User: The target is the IS3/IS911 transposase from Deinococcus.

Target sequence: MGKQRKVWSTDVKEAIVLSVLRGDLGVAEAARQHRVNESLIHTWKTQFLEAGRARLAGDRQDPGCHHPGTRE

Starting binder sequence: QSPLISPRTILAALQLILPTASPSHRKAIKAIRQAVKDEGRDMTEDEVIDIGDRHLPEEEQDAFDEEMDAALEIVERRAAAQ

The predicted pose of the binder on its target:
């Protein structure tokens, strides 16, 4: 039986992280509601905040977000 | 072919997720750490994920894969900022 990968949409990840940051849900409660491990939510939160902080500082490190450089 | 990831990057990502890891995730993390030490070379994300998944129940593999991917991105972003 082949392995299937579950992919969370950006909208879902964002909603979970924002609910935790706003204080609407604790990490443990968010983990139970969304059926994801607490460790994953901690990791998404870190990813979100650090990327956001870098962007506010003026870093533009998005190699995976653009097409190859033959442009346009 | 997937991009190659250095042992240092892989180990840093494992260290990032370890403090909150479940017992089953800890087993997978330990297996990846050992493989990185044994191989001593750059590895693809797929290689790393496959090693971890062999030590996880099938129902936990997707979440671990996602967490590994996110942790690698965090570590790579931190390295680029230094």
């Amino acid at each position: 039986m082949g392995k299937q990968r579950k992919v969370w949409s950006t909208d879902v990840k964002e909603a979970i992280v924002l609910s935790v940051l706003r204080g609407d849900l604790g990490v443990a409660e968010a983990a139970r509601q969304h059926r994801v491990n607490e460790s994953l939510i901690h990791t998404w939160k870190t990813q979100f905040l650090e990327a956001g902080r870098a962007r506010l500082a003026g870093d533009r490190q998005d190699p995976g977000c653009h097409h190859p450089g033959t442009r346009e | 072919q997937s991009p190659l990831i250095s042992p240092r990057t892989i180990l840093a990502a494992l260290q990032l997720i370890l403090p909150t890891a479940s017992p089953s995730h800890r087993k997978a993390i330990k297996a990846i750490r050992q493989a990185v030490k044994d191989e001593g070379r750059d590895m693809t994300e797929d290689e790393v994920i496959d090693i971890g998944d062999r030590h996880l129940p099938e129902e936990e593999q997707d979440a671990f894969d996602e967490e590994m991917d996110a942790a690698l991105e965090i570590v790579e972003r931190r390295a680029a900022a230094q």

All structures and binding changes here are computational predictions, not observations.

Identify the predicted impact of Asp62→Glu and Arg77→His on this binder's binding strength.

Reply: Predicted binding strength drops sharply, so the starting design remains the parent. In the parent's helix 4, Asp62 rests against target Arg5 and Lys6 and hydrogen-bonds to the Lys6 backbone, while Arg77 meets target Ala51. The mutant cannot be placed reliably on the target. A longer acid may overshoot the backbone bond, or histidine may fall short of Ala51.

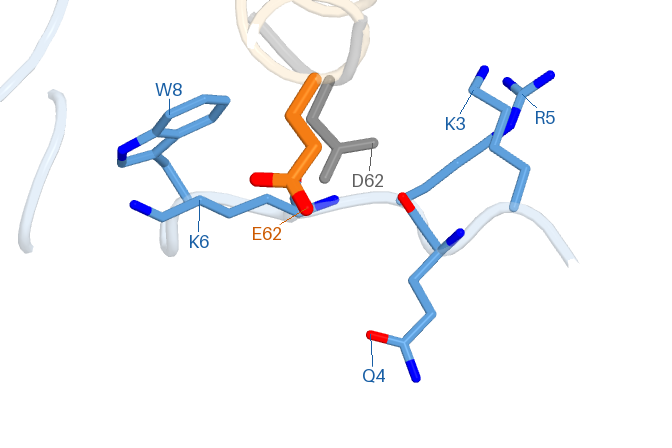
Binder Asp62→Glu on the parent's pose near target Arg5 and Lys6, with the old side chain gray, the new one orange and target residues blue. Each close-up shows one of several predicted models, with close polar atoms joined by dashes; the text goes by what most predictions agree on, which may be fewer bonds.

User: What happens to modelled affinity when Glu67→Phe and Arg78→Lys are introduced?

Reply: Modelled affinity falls steeply, and no dependable complex emerges. On helix 4, the parent's Glu67 hydrogen-bonds to target Ser39 and Thr43 and touches Leu40, while its Arg78 forms a salt bridge with target Glu50. A rigid ring may crowd the first site, and lysine, though still positive, has less reach than arginine.

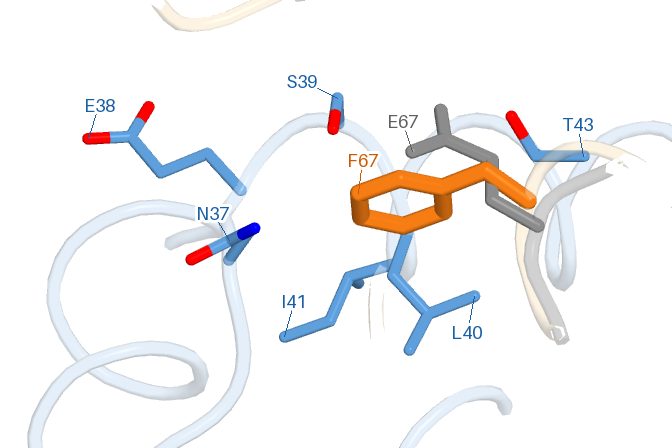
Binder Glu67→Phe on the parent's pose, with target Ser39, Leu40 and Thr43.

User: Do Ala70→Ile and Arg78→Lys bring about stronger predicted binding than the parent's?

Reply: No, predicted binding weakens. Binder Ala70, in helix 4, only grazes target Thr43, Trp44 and Gln47. Isoleucine adds bulk there, but the mutant's placement is too uncertain to show its contacts. Both mutants carrying Lys78 lose ground, which hints that target Glu50 prefers arginine as a partner.

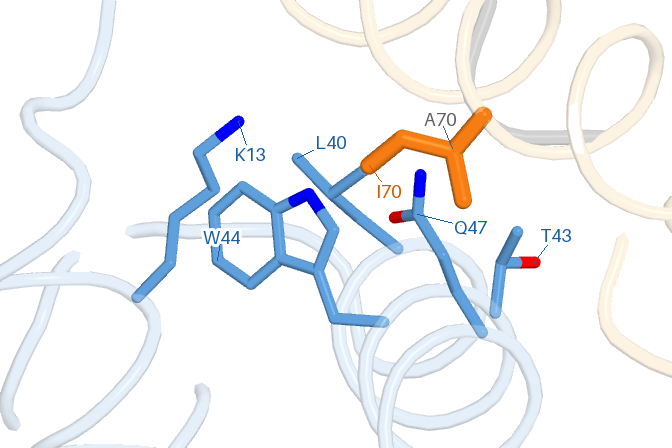
Binder Ala70→Ile on the parent's pose, with target Thr43, Trp44 and Gln47.

User: Claim: the mutant with His25→Glu and Glu67→Met is predicted to bind about as well as the parent. True or false?

Reply: False; it is predicted to bind better and becomes the parent. In binder helix 2, His25 hydrogen-bonds to target Asn37, whereas Glu25 bonds to both Asn37 and Ser39. Binder Met67 gives up the hydrogen bonds at its position but still lies against target Ser39, Leu40 and Thr43. The changes may be complementary, with Glu25 satisfying the serine while flexible, nonpolar methionine covers the leucine.

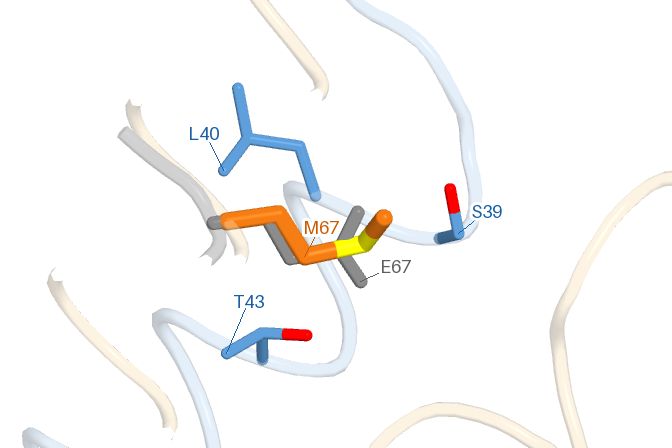
Binder Glu67→Met with target Ser39, Leu40 and Thr43.

User: How do Ala70→Ile and Ala71→Gln affect computed binding strength?

Reply: Computed binding strength decreases. Both helix 4 alanines touch the target only lightly, around its Thr43. The mutant sits differently, with Ile70 against target Gln47 and Gln71 just brushing that residue. Two larger neighbors may be hard to accommodate in the parent's orientation.

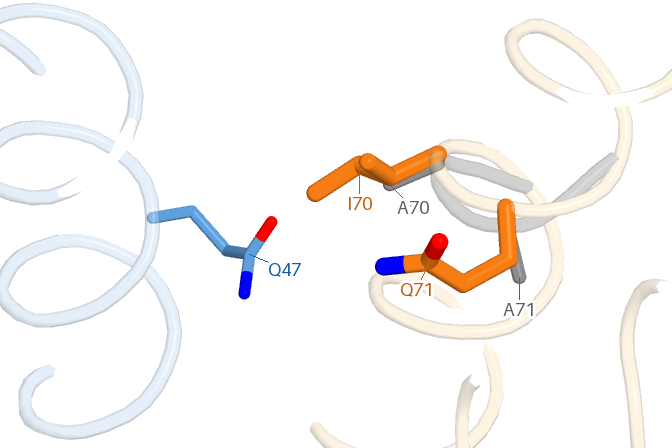
Binder Ala70→Ile and Ala71→Gln near target Gln47, with the parent laid onto the new pose.

User: What happens to predicted affinity with Met67→Leu and Ala71→Gln?

Reply: Predicted affinity falls a long way. Binder Leu67 meets the same target residues as methionine, Gln71 gains a hydrogen bond and closer contact with target Thr43, and binder Ala70 settles against target Gln47. These contacts do not explain the loss.

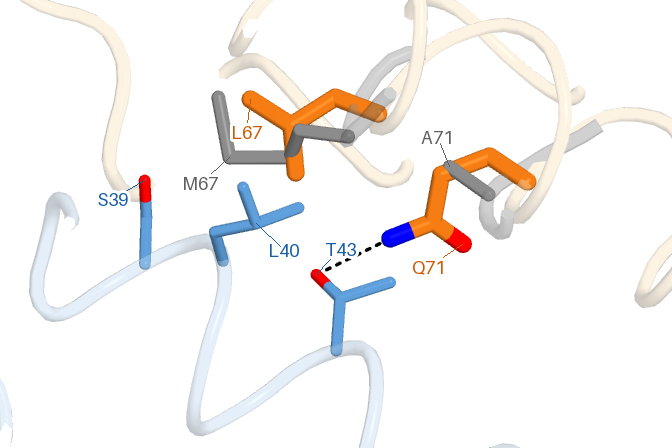
Binder Met67→Leu and Ala71→Gln with target Ser39, Leu40 and Thr43.

User: Are Ala21→Leu and Ala63→Phe expected to give stronger binding than the parent's?

Reply: No, binding is expected to weaken greatly. The parent's Ala21, in a loop, skims target Ser39, and its Ala63, in helix 4, skims target Trp8, Asn37 and Leu40. The mutant has no trustworthy bound arrangement. Perhaps one of these spaces is too small for a bulky hydrophobic group.

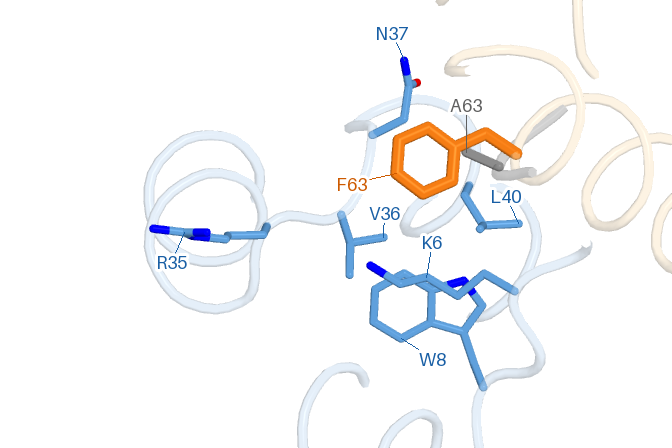
Binder Ala63→Phe with target Trp8, Asn37 and Leu40.

User: Claim: Asp65→Glu with Met67→Leu leaves modelled binding about equal to the parent's. True or false?

Reply: False; modelled binding is far worse, with no clear docking position. In the parent's helix 4, Asp65 lies against target Arg5, and Met67 covers the patch around target Leu40. This is another large loss involving Leu67, suggesting that its branched shape fits less well than methionine, although it comes with a second change both times.

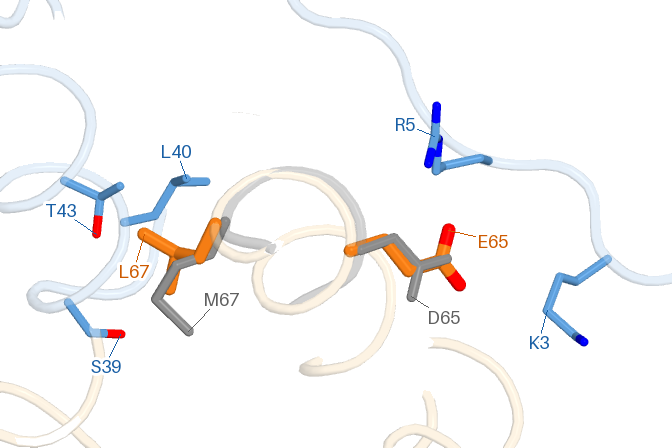
Binder Asp65→Glu and Met67→Leu on the parent's pose, with target Arg5, Ser39, Leu40 and Thr43.

User: Identify the predicted impact of Ile17→Leu and Ile29→Tyr.

Reply: Predicted binding strength is essentially unaffected, and the parent stays. Binder position 17, in helix 1, grazes target Thr43 with either side chain, and position 29, in helix 2, has no lasting target contact before or after. Binder Asp62 picks up a hydrogen bond to the target's Lys6 backbone, without evident benefit.

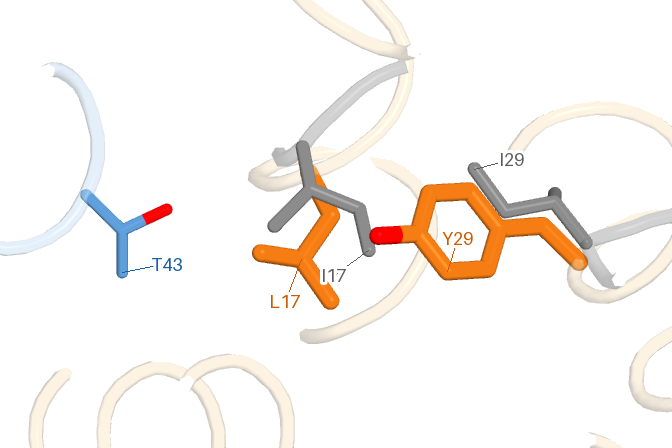
Binder Ile17→Leu and Ile29→Tyr with target Thr43.

User: What happens to computed affinity when Asp50→Gln and Met67→Tyr are introduced?

Reply: Computed affinity falls sharply, and the mutant's position on the target is unresolved. Binder Asp50, in helix 3, has no stable target partner, whereas Met67 lies directly on target Ser39, Leu40 and Thr43. Crowding by an aromatic ring would fit both this result and the earlier Phe67 mutant, though neither isolates it.

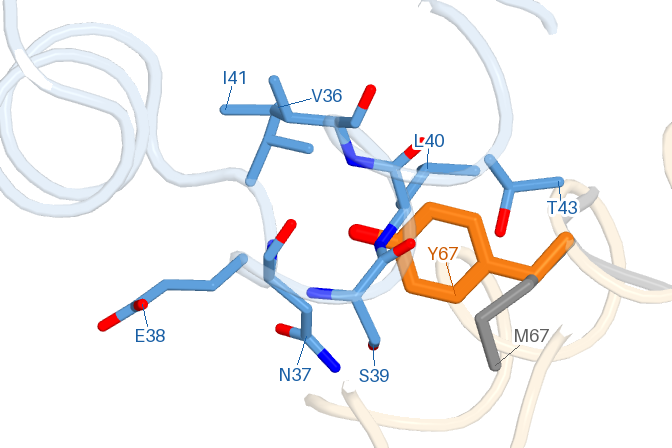
Binder Met67→Tyr on the parent's pose, with target Ser39, Leu40 and Thr43.

User: Do Ala63→Asn and Ala70→Ile bring about stronger predicted binding?

Reply: Yes, much stronger binding is predicted, and this mutant becomes the parent. Both helix 4 positions go from glancing to close contact. Asn63 hydrogen-bonds to the backbone of target Asn37 and nestles against Asn37 and Leu40. Ile70 rests on target Thr43 and Gln47, while binder Met67 loses its contact with Thr43.

Asparagine plausibly suits a small space with an available backbone group. Ile70 also appears in two mutants that fare worse, so its value may depend on the accompanying change.

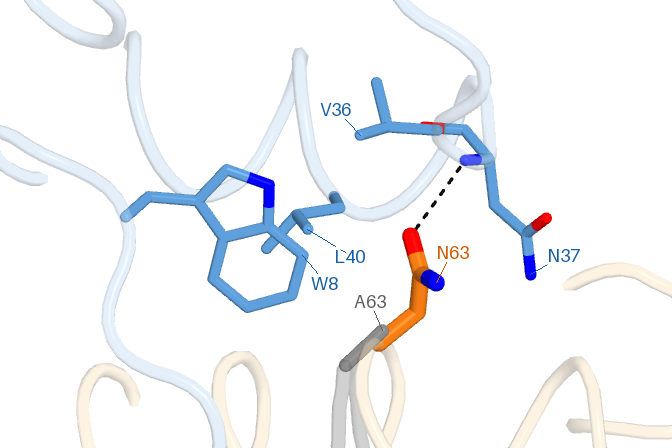
Binder Ala63→Asn with target Trp8, Val36, Asn37 and Leu40.

User: Claim: the mutant with Glu66→Ile and Met67→Thr and the parent bind about equally in the predictions. True or false?

Reply: False; it is predicted to bind far worse and has no convincing fit to the target. The parent's Glu66, in helix 4, forms a salt bridge with target Lys13, hydrogen-bonds to Trp44 and touches Trp8 and Leu40. Isoleucine can make neither polar interaction, and threonine at binder position 67 lacks methionine's reach. Either could contribute.

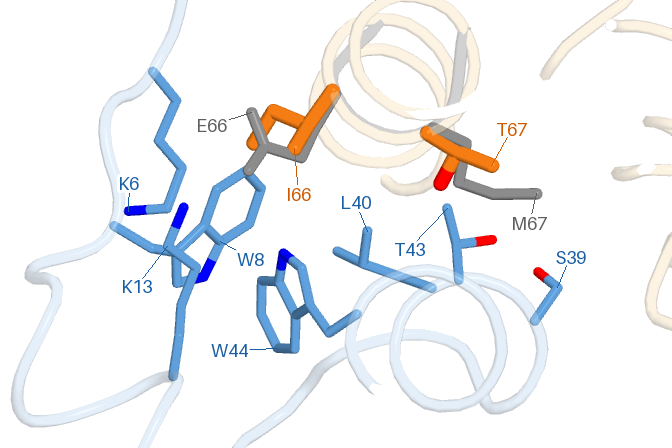
Binder Glu66→Ile and Met67→Thr on the parent's pose, with target Trp8, Lys13, Leu40 and Trp44.

User: What impact do Leu16→Phe and Ile17→Leu have on modelled binding strength?

Reply: Modelled binding strength increases, and both helix 1 changes carry forward into the new parent. Leu16 has no persistent target contact, but Phe16 reaches target Thr46, which binder Ile74 no longer touches. Leu17, like isoleucine, only brushes target Thr43. The larger ring seems the likelier contributor, since an earlier mutant containing Leu17 matches its own parent.

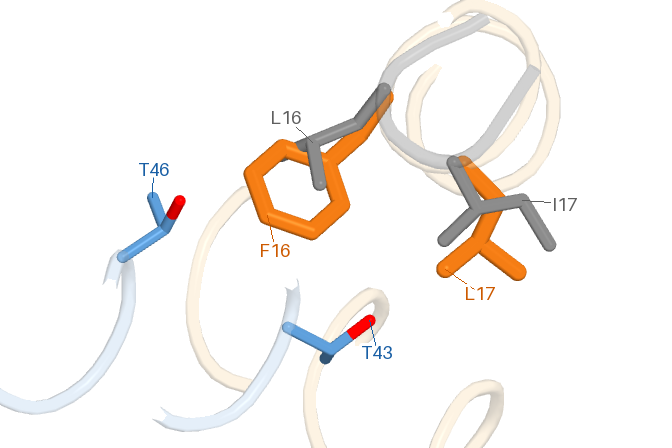
Binder Leu16→Phe and Ile17→Leu with target Thr43 and Thr46.

User: What happens to expected affinity with Phe16→Ser and Glu60→Asp?

Reply: Expected affinity drops greatly. Binder Ser16 loses the ring's contact with target Thr46, and binder Ile74 comes away from target Gln47. Position 60, in helix 4, only skims target Asn37 with either acid. Lost packing is a reasonable explanation, though the shorter acid may also matter.

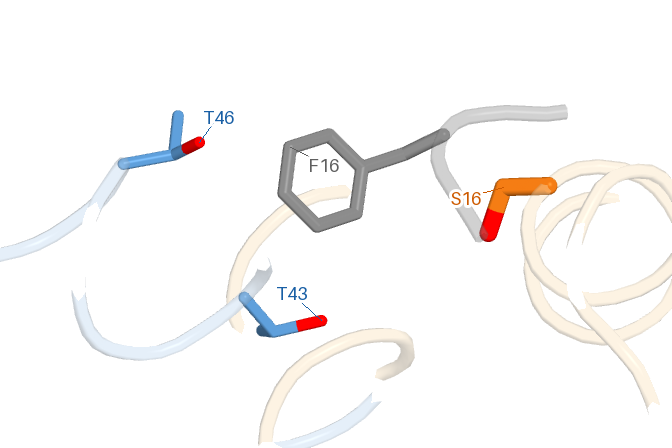
Binder Phe16→Ser with target Thr43 and Thr46.

User: Do Phe16→Thr and Ile49→Asp give stronger computed binding than the parent's?

Reply: No, computed binding weakens. In binder helix 3, Asp49 forms a salt bridge with target Arg5, which isoleucine hardly reaches, but binder Thr16 loses the contact with target Thr46. The new charge pair apparently cannot offset giving up the two hydrophobic side chains.

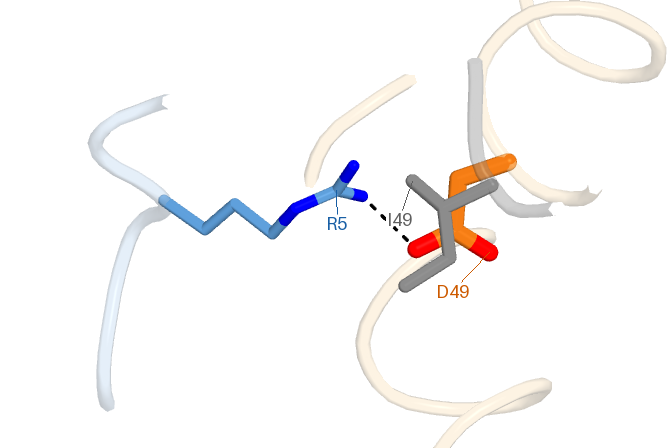
Binder Ile49→Asp with target Arg5.

User: Claim: with Thr20→His and Asn63→Ala, predicted binding about matches the parent's. True or false?

Reply: False; predicted binding is worse. Binder loop position 20 touches target His42 either way. Ala63 loses the bond to the target's Asn37 backbone and keeps only faint contact with Trp8, Asn37 and Leu40. Salt bridges also disappear between binder Glu45 and target Arg5, and from binder Asp53 and Asp65 to target Lys3. Asn63 may help seat the wider interface, although an effect of His20 cannot be excluded.

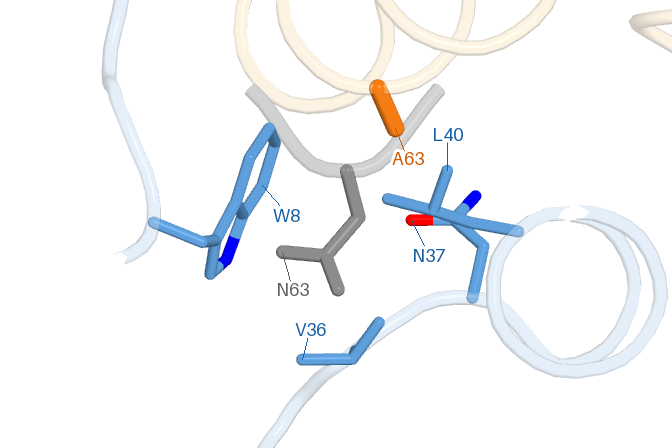
Binder Asn63→Ala with target Trp8, Val36, Asn37 and Leu40.

User: Identify the impact of Asp62→Gln and Arg78→Ala on predicted binding strength.

Reply: Predicted binding strength decreases severely, leaving the bound structure uncertain. Toward opposite ends of the parent's helix 4, Asp62 lies against target Lys6 and Arg78 pairs with target Glu50. Each change removes a charge facing an opposite one, which may loosen the helix's hold at both ends.

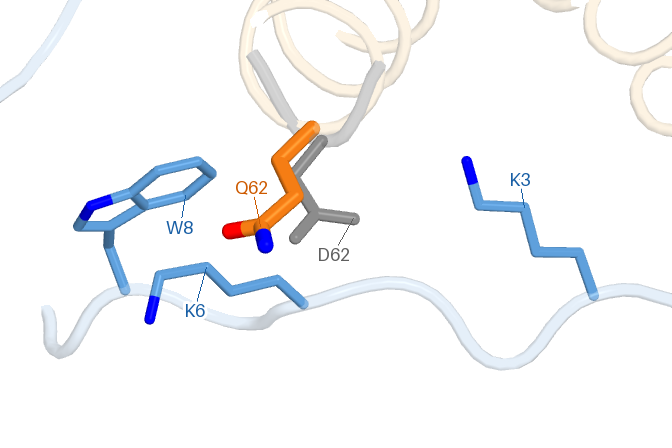
Binder Asp62→Gln on the parent's pose, with target Lys3, Lys6 and Trp8.

User: What happens to modelled affinity when Asp65→His and Glu66→Asn are introduced?

Reply: Modelled affinity falls steeply, and no reliable complex is predicted. The parent's Asp65 pairs with target Lys3 and touches Arg5, while its Glu66 pairs with target Lys13 and hydrogen-bonds to Trp44. Removing both helix 4 acids probably spoils the match to this positively charged region.

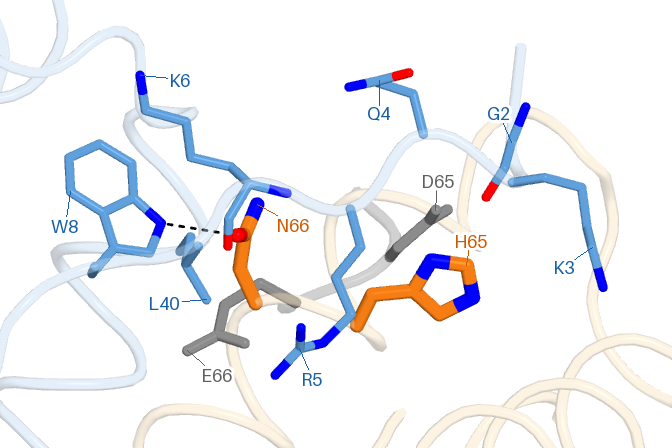
Binder Asp65→His and Glu66→Asn with target Lys3, Arg5, Trp8 and Leu40.

User: Do Gln34→Lys and Asp65→Glu bring about stronger predicted binding?

Reply: No; predicted binding roughly matches that of the parent, which is kept. Binder position 34, in helix 2, makes no sustained target contact in either form. Glu65 trades the salt bridge with target Lys3 for one with Arg5, so either acid seems acceptable. That also points toward Leu67 in the earlier loss with Glu65, though the parent there is different.

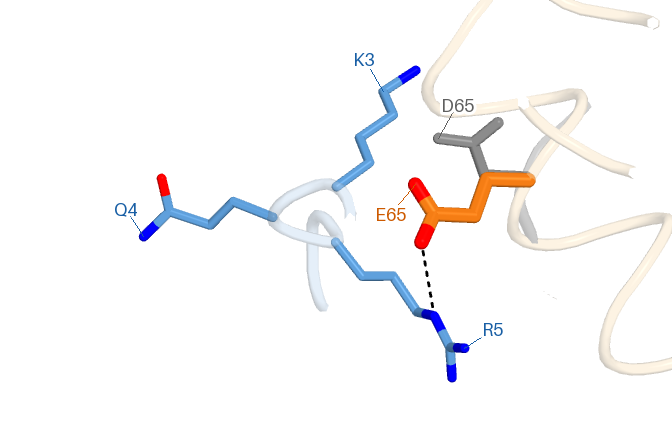
Binder Asp65→Glu with target Lys3, Gln4 and Arg5.

User: Which design comes out best overall, and what does this target want from a binder?

Reply: The best design carries Leu16→Phe, Ile17→Leu, His25→Glu, Ala63→Asn, Glu67→Met and Ala70→Ile. It is predicted to bind far better than the start, with a confidently modelled interface.

Final binder sequence: QSPLISPRTILAALQFLLPTASPSERKAIKAIRQAVKDEGRDMTEDEVIDIGDRHLPEEEQDNFDEMMDIALEIVERRAAAQ

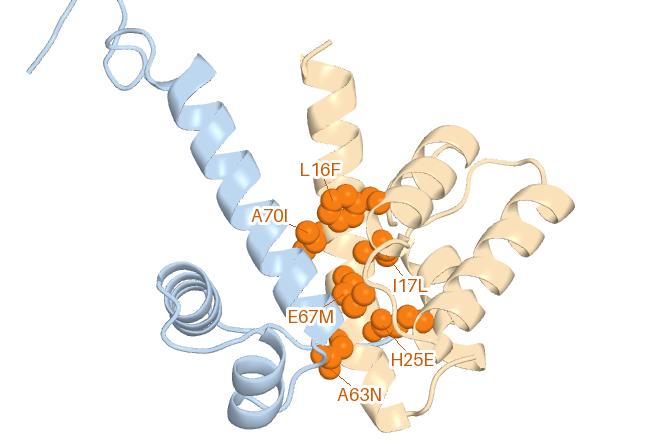
The whole final complex, with the target pale blue, the binder pale orange and side chains that differ from the start as orange spheres.

The predictions favor an interface carried mainly by binder helix 4, although the paired changes make individual preferences an inference. At its center, they favor a compact polar Asn63 for the target's Asn37 backbone, an acidic Glu66 for target Lys13 and Trp44, and a flexible, nonpolar Met67 over target Ser39 and Leu40. Farther along, binder Ile70 and Ile74 supply hydrophobic bulk around target Gln47, binder Glu73 hydrogen-bonds to it, and binder Arg78 pairs with target Glu50.

The target's basic Lys3, Arg5 and Lys6 are met by binder acids at positions 45, 53, 62, 65 and 69. From the binder's first two helices, the favored additions are an aromatic Phe16 against target Thr46 and a hydrogen-bonding Glu25 for target Asn37 and Ser39.

The predictions disfavor mutants that remove the binder's acids at 62, 65 or 66, replace Arg78, put small polar residues at 16, or place aromatic or branched side chains at 67. Mutants with phenylalanine at 63 or glutamine at 71 also fare poorly, the latter even when it adds a hydrogen bond.